# Nanobody mutations against a glyoxalase-like domain-containing protein

The target was a glyoxalase-like domain-containing protein from a Gemmatimonadota bacterium.

Target sequence: MDHLVFAAPDLDEGVRHIETHLGIATSPGGRHAGYGTKNRLVGLGPKSYMEVVGVDLDQPEPSRARWFGLDTLNAPRLVTWCVAVSDLNDLIVRAKLVGLDLGESKKGSRRREGGALLEWQMTDPWAERAGGIIPFFIDWGDTDHPGISLPCFSSFRGIRAEHPDPDRVKQWCMALELDIEVSRGDHARLVATLQTPNGLVEIS

Starting nanobody (VHH) sequence: QLQLVESGGGLVQAGGSMRLSCAASRNVRIISAGWHRQAPGKQRELVAKILRDVTLYADSVKGRFTISRDNTKNTVYLQMNSLKVEDTAVYYCAALIDGSDELYWGQGTQVTVSS

Predicted starting complex, target first:
């Protein structure tokens, strides 16, 4: 698990929710130039974090809908997650063999507070991924992982999902070697469990 | 094909109020919408956005402007109160439509705030 994506169109609302629920202060994140989003971060270990991501009104309006469904989201929620891989193209090919179209790889970037630019390669974040239960995938290349510099007062304990067609989603998770339990539910839903200053908490 | 048409602009005294409207040219479902403005010699900026029931505002207009929509009329509104000379700009509507990931823009309406 590389990072969790907790989305809130109003970033300040999402940050208050997370800080209260976990009993922590979030760290500065950055701005995703050209994507119309910004975030704050929660360290979960040297190579793991959670982002709280929202609409960045200080950017020009992007030409398409923002990633993570931020233009249609009704309330703050855990919308997806991200897994690091060393060979994105191999992963995309393997997914396609089991009927999962992750799209073409894309470059991503974020400008940190202080001006430093972070860059990475990722699977297409707009691809349909069982309502976000299938993560997007990331290759940091030579970029230092964001988690290295984050204060760490919480840790990741696990992630589970609910889906109307759990067997299909389980097949994809197995093919992609994902450590996630999928059960039947009325809607696609992710639940992450974190150890925090407020004890063991669930985020969804 | 699909057009967004702004109306309601004009001249208003500082401290006054004005309401802008943005209507789709045909019956469509607006998923999200925003109001942008461009003052002379400045870059276009987003001032308000509505995403279903969530509203967002730039700091410069918080507490003075209210974005809303009427789904029965396919229309988005910007209520502007306590207007300042600095609010003088061309105001543009932008929207995402159900079934499309493409952002649609209006042609703009002039708002002029006199001292």
């Amino acid at each position: 698990m590389d990072h969790l994506v907790f989305a809130a169109p109003d970033l300040d609302e999402g940050v208050r929710h997370i800080e209260t629920h976990l009993g922590i202060a979030t760290s500065p994140g950055g701005r995703h130039a050209g994507y119309g989003t910004k975030n704050r971060l929660v360290g979960l270990g040297p190579k793991s974090y959670m982002e709280v991501v929202g609409v960045d009104l200080d950017q020009p309006e992007p030409s398409r809908a923002r990633w993570f469904g931020l233009d249609t989201l009704n309330a703050p929620r855990l919308v997806t997650w991200c897994v690091a891989v060393s060979d994105l193209n191999d992963l995309i090919v393997r997914a396609k063999l089991v009927g999962l179209d992750l799209g073409e790889s894309k470059k991503g970037s974020r400008r940190r507070e202080g001006g430093a630019l972070l860059e990475w390669q990722m699977t297409d974040p707009w691809a349909e991924r069982a309502g976000g239960i299938i993560p997007f995938f990331i290759d940091w290349g030579d970029t230092d992982h964001p988690g290295i510099s984050l204060p760490c007062f919480s840790s990741f304990r696990g992630i589970r999902a609910e889906h109307p067609d759990p067997d299909r989603v389980k097949q994809w998770c197995m093919a992609l070697e994902l450590d996630i339990e999928v059960s039947r539910g009325d809607h696609a839903r992710l639940v992450a469990t974190l150890q925090t200053p407020n004890g063991l908490v669930e985020i969804s | 094909q699909l057009q967004l048409v702004e109306s309601g602009g004009g001249l208003v005294q500082a401290g006054g109020s004005m309401r802008l409207s943005c209507a789709a040219s045909r019956n469509v479902r607006i998923i999200s919408a925003g109001w942008h403005r461009q003052a002379p010699g400045k870059q276009r900026e987003l001032v308000a956005k509505i995403l279903r029931d969530v509203t967002l505002y730039a700091d410069s207009v918080k507490g003075r402007f209210t974005i809303s929509r009427d789904n029965t009329k396919n229309t988005v509104y910007l209520q502007m109160n306590s207007l300042k000379v600095e609010d003088t700009a061309v105001y543009y509507c932008a929207a995402l439509i159900d079934g499309s990931d493409e952002l649609y823009w209006g042609q703009g309406t002039q708002v002029t705030v006199s001292s």

All structures and mutation effects were predicted by computer rather than measured.

## CDR2 and the target surface beneath it

The first step put asparagine in place of binder Tyr57 (numbered sequentially along the chain, not by an antibody scheme), which only grazed target Leu57. Introduced into the starting design, the mutation produced no net change in predicted binding. Asparagine brushed Leu57 just as lightly, suggesting that the aromatic ring had contributed little. The starting design remained the incumbent, the best design so far and the basis for the next step.

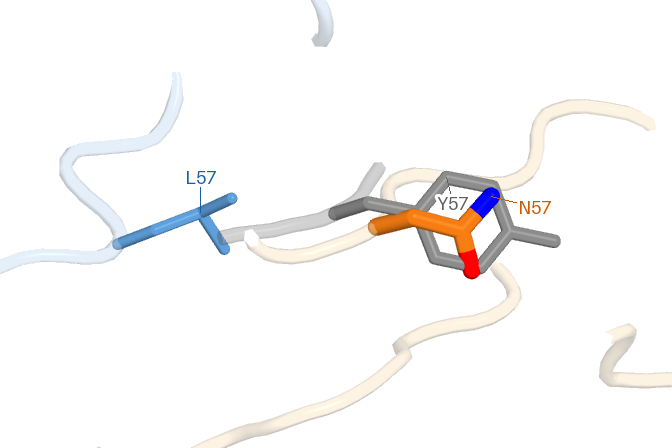
Asparagine (orange) in place of binder Tyr57 (gray), with target Leu57 (blue). Throughout, dashed lines are the polar contacts of just the one model drawn; the text goes by what most predictions agree on, which may be fewer bonds.

The next step put histidine in place of binder Arg52, which lay against target Asn74. As modeled, this appeared to impair binding, and it was dropped. The variant could not be placed reliably on the target, so no contacts were available to explain the loss.

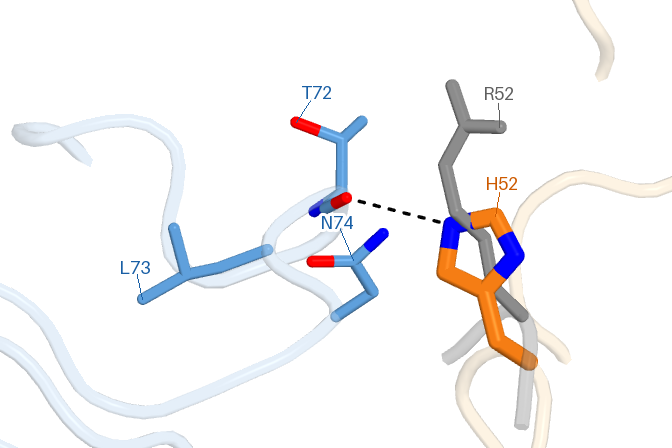
Histidine in place of binder Arg52, with target Thr72, Leu73 and Asn74.

Proline was then tried in place of the same Arg52, beside target Asn74. As far as predicted binding went, the mutation was beneficial, and Pro52 entered the incumbent. The proline rested against target Thr72. Its compact ring restricts the backbone, and may have held CDR2 in a shape that suited this target loop.

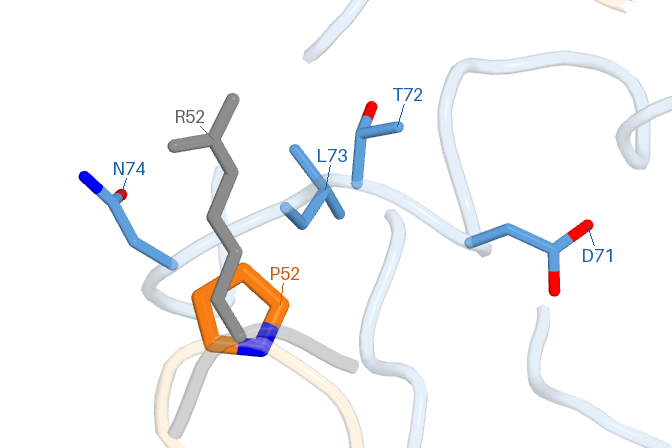
Proline in place of binder Arg52, with the target loop from Asp71 to Asn74.

Methionine went in place of binder Leu51, which touched target Pro9 and Asp71. Predicted affinity afterward stood above that of the incumbent, and Met51 was carried forward. Methionine kept both contacts and also reached target Val55, while binder Pro52 picked up target Leu73. The longer, unbranched side chain probably fitted the nonpolar surface of Pro9 and Val55 more closely.

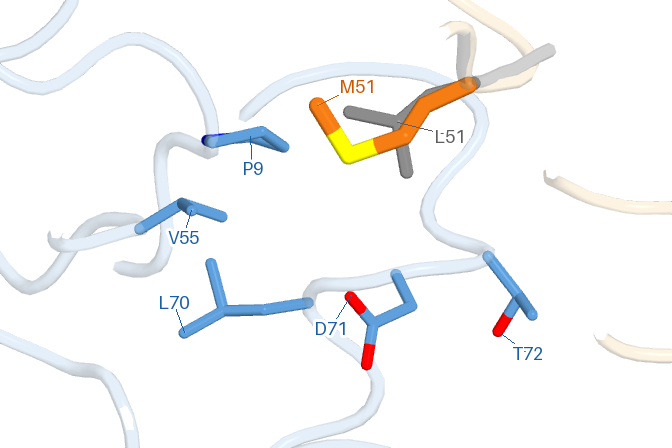
Methionine in place of binder Leu51, with target Pro9, Val55 and Asp71.

The following step put arginine in place of binder Met51, which sat against target Pro9, Val55 and Asp71. Introduced into the incumbent, it produced a large loss in predicted binding, so methionine stayed. No dependable bound arrangement emerged. Although Asp71 offered an opposite charge, burying arginine beside proline and valine may have cost more than a salt bridge could return.

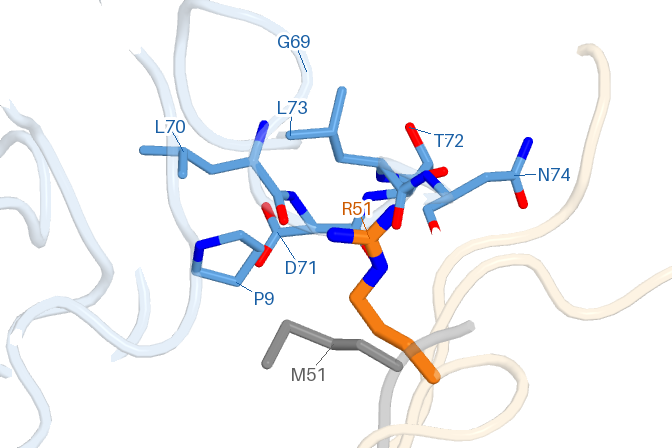
Arginine in place of binder Met51, overlaid on the earlier design's pose, with target Pro9 and Gly69 to Asn74.

Asparagine was next put in place of binder Val54, which made only glancing contact with target Pro9, Asp10 and Glu13. The prediction classed this mutant as strongly affinity-reducing, and it was set aside. Asn54 settled against Pro9, but binder Met51 lost target Val55 and binder Pro52 lost target Leu73. Valine may therefore have mattered chiefly by positioning its neighbors in the loop.

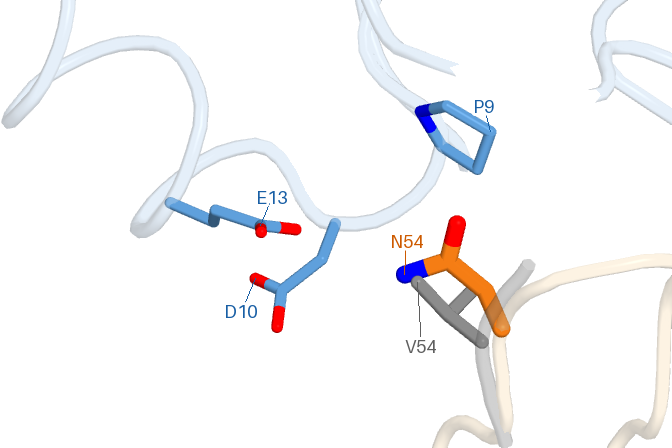
Asparagine in place of binder Val54, with target Pro9, Asp10 and Glu13.

Another step put histidine in place of binder Met51, changing the side chain that met target Pro9, Val55 and Asp71. In the model this appeared to impair binding severely, and the incumbent was unchanged.

Histidine touched target Pro9, Asp71, Thr72 and Leu73 and hydrogen-bonded to the Leu73 backbone, but did not reach Val55. Binder Val54 gained target Asn74, and binder Leu56 gained target Pro9. Meanwhile, binder Pro52 came away from target Thr72 and Leu73, and binder Asp53 from target Asn74. The new contacts apparently did not repay the packing they displaced. Together with the arginine result, this suggested that position 51 suited a flexible, nonpolar side chain.

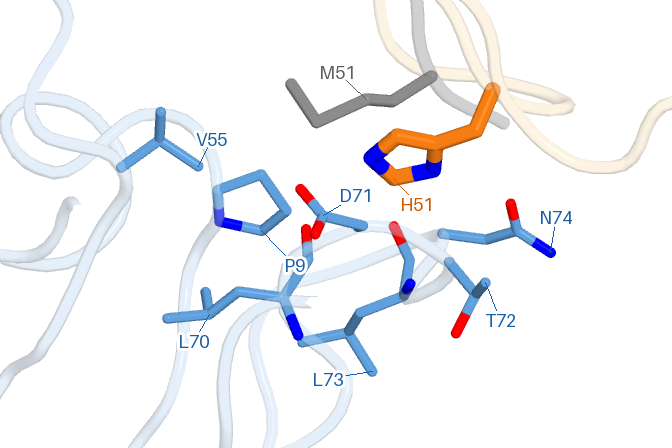
Histidine in place of binder Met51, with target Pro9, Val55 and Leu70 to Asn74.

## CDR1 at target Asp71

Aspartate was tried in place of binder Ser32, which hydrogen-bonded to the backbone of target Asp71. For predicted binding, the mutation was highly detrimental, and serine was retained. The variant's position on the target was uncertain, leaving only a chemical inference. Aspartate lacks serine's hydroxyl donor, and it would have brought a negative charge close to that of Asp71.

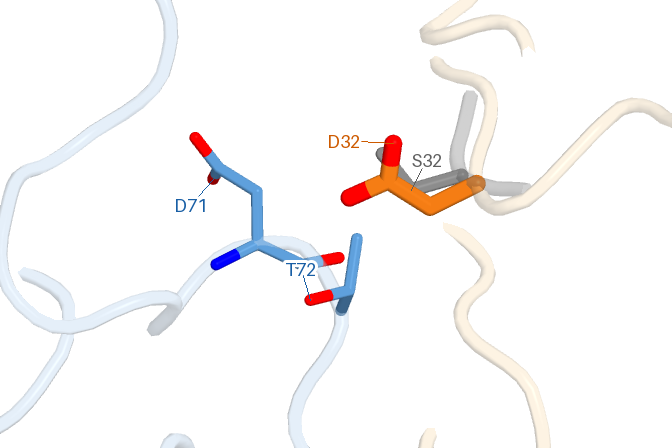
Aspartate in place of binder Ser32, with target Asp71 and Thr72.

## CDR2 at target Asp10, Val55 and Leu57

Valine went in place of binder Leu56, which lay across target Asp10, Val55 and Leu57. Computed affinity then stood far below that of the incumbent, which kept its leucine. Valine held only the contact with Leu57. Although also hydrophobic, it is a carbon shorter and probably could not span the patch.

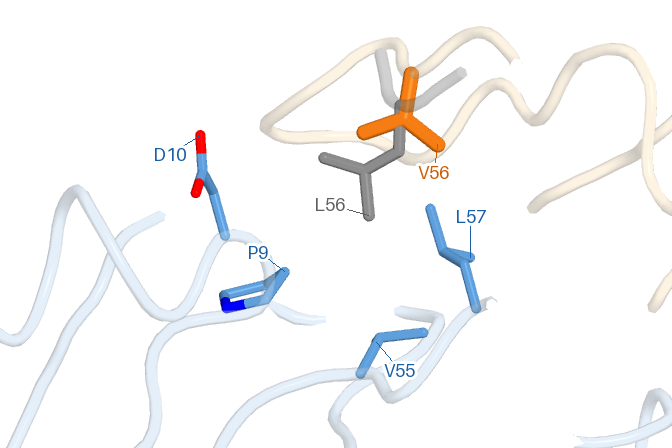
Valine in place of binder Leu56, with target Pro9, Asp10, Val55 and Leu57.

The next step put tryptophan in place of binder Leu56, facing the same target residues. This produced a large loss in modeled binding and was not adopted. The prediction gave no trustworthy placement for the variant. One possibility was that the rigid double ring was too bulky for the space leucine had occupied.

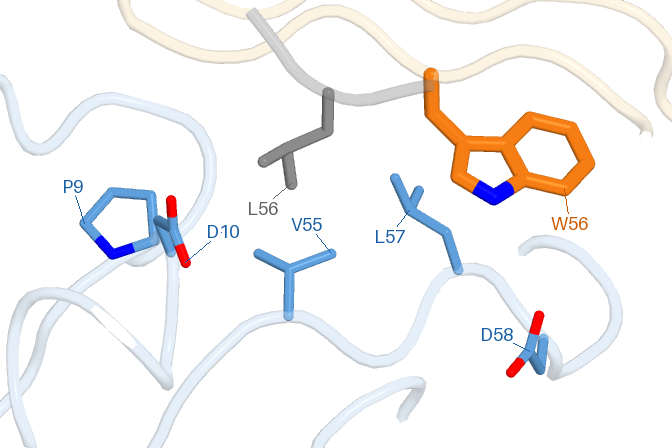
Tryptophan in place of binder Leu56, with target Asp10, Val55, Leu57 and Asp58.

## CDR3 along the target loop around Arg64

Tryptophan was put in place of binder Leu103, which leaned on target Glu61. This mutant was classed as affinity-enhancing in the prediction, and Trp103 joined Met51 and Pro52 in the incumbent. Tryptophan kept Glu61 and extended to target Arg64 and Asp71, although binder Leu96 gave up its own contact with Asp71. The broad ring probably covered more of this loop, whose charged side chains also offer carbon stems for packing.

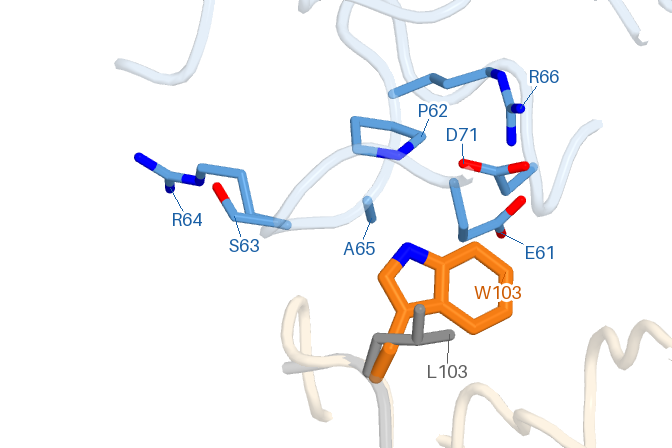
Tryptophan in place of binder Leu103, with target Glu61 to Arg66 and Asp71.

Lysine then went in place of binder Asp101, which formed a salt bridge with target Arg64 and a backbone-to-backbone hydrogen bond with target Ala65. As modeled, the charge reversal appeared to leave binding about the same, and Asp101 stayed. The salt bridge gave way to neighboring positive charges, while the backbone bond survived. That bond may have mattered more than the charge pair, perhaps because water screened the side chains.

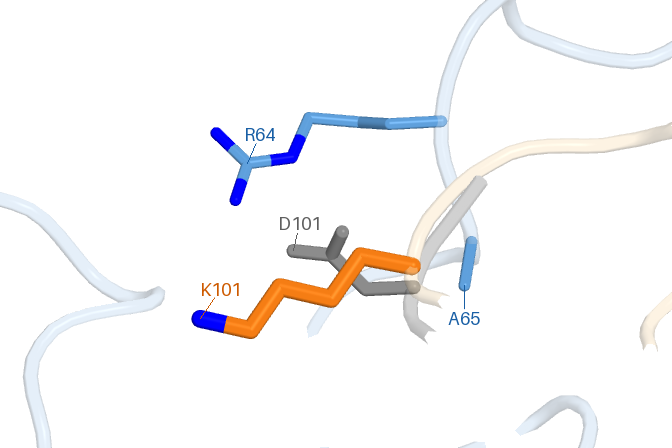
Lysine in place of binder Asp101, with target Arg64 and Ala65.

## CDR2 positions 52 and 56

Methionine was tried in place of binder Pro52, which by then nestled against target Thr72, Leu73 and Asn74. Where predicted binding was concerned, this was strongly detrimental, and proline was kept. Methionine touched Thr72 and Asn74 but not Leu73, and binder Asp53 lost target Asn74. Like arginine and histidine, it lacked proline's backbone constraint, which supported the idea that loop shape counted for more here than reach.

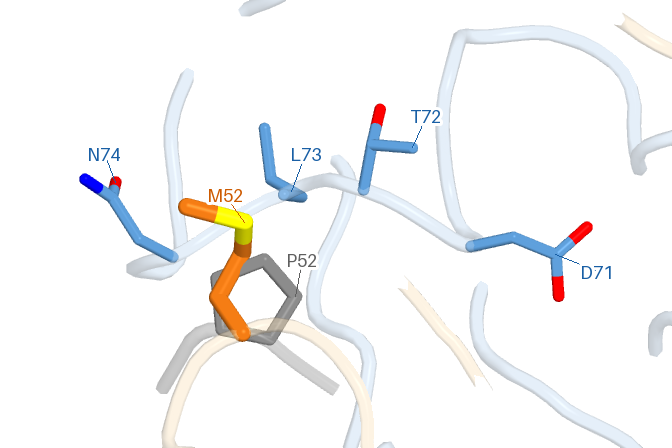
Methionine in place of binder Pro52, with target Asp71 to Asn74.

Phenylalanine went in place of binder Leu56, which still bridged target Asp10, Val55 and Leu57. Expected affinity stood below that of the incumbent, and the mutation was discarded. Phe56 contacted only Leu57. Elsewhere, binder Leu96 regained target Asp71 and binder Trp103 made a backbone hydrogen bond with target Ser63, but binder Lys49 lost its salt bridge to Asp71. The flat ring probably fitted the patch less well and shifted the wider interface.

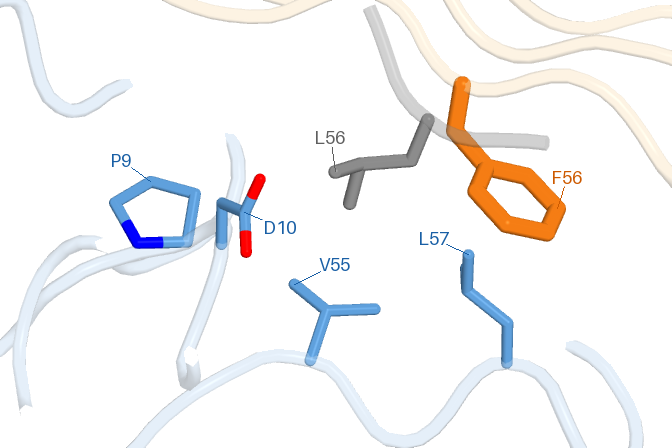
Phenylalanine in place of binder Leu56, with target Pro9, Asp10, Val55 and Leu57.

Asparagine was also put in place of binder Leu56, opposite target Asp10, Val55 and Leu57. Introduced into the incumbent, it produced a large drop in predicted binding, so leucine remained. Again only the Leu57 contact survived. Asparagine branches much as leucine does, but its polar amide was probably a poor partner for the target's valine and leucine.

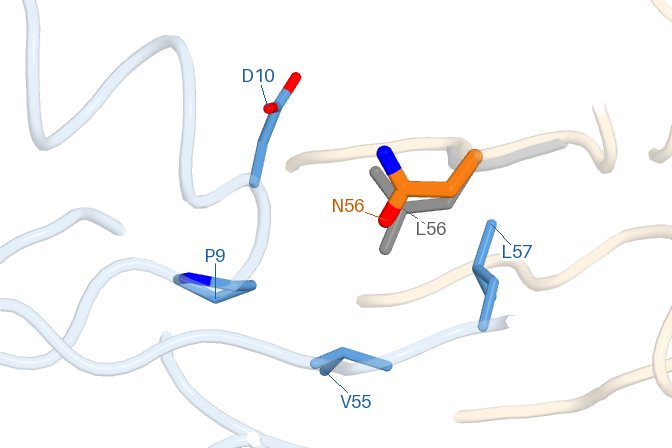
Asparagine in place of binder Leu56, with target Pro9, Asp10, Val55 and Leu57.

## The whole interface

The best design carried methionine in place of Leu51, proline in place of Arg52 and tryptophan in place of Leu103. Its predicted binding was far better than that of the starting nanobody, and its interface was modeled with confidence.

Final sequence: QLQLVESGGGLVQAGGSMRLSCAASRNVRIISAGWHRQAPGKQRELVAKIMPDVTLYADSVKGRFTISRDNTKNTVYLQMNSLKVEDTAVYYCAALIDGSDEWYWGQGTQVTVSS

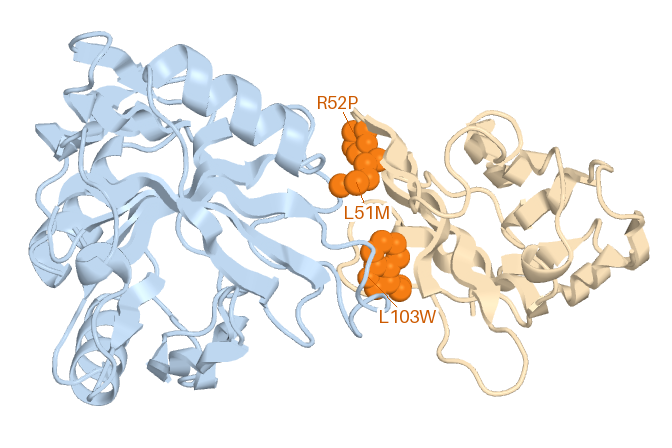
The final complex, with the target in pale blue, the binder in pale orange and the side chains that differ from the start as orange spheres.

In CDR2, the predictions favored closely fitted nonpolar side chains. These were a flexible methionine at position 51 against target Pro9 and Val55, a rigid proline at 52 against target Thr72 to Asn74, and leucine at 56 across target Asp10, Val55 and Leu57. They also favored keeping binder Val54, despite its light contact, and the small, neutral Ser32 of CDR1 beside target Asp71.

In CDR3, they favored a broad aromatic side chain at position 103, against target Glu61, Arg64 and Asp71. Binder Lys49 formed salt bridges with Glu61 and Asp71, and binder His36 and Trp105 also rested on Glu61, though none of these was varied. Binder positions 57 and 101 each tolerated the one replacement tried.

The predictions disfavored arginine or histidine at binder position 51, giving up proline at 52, asparagine at 54 and a negative charge at 32. At position 56, the shorter, aromatic and polar replacements all fell below leucine in predicted binding.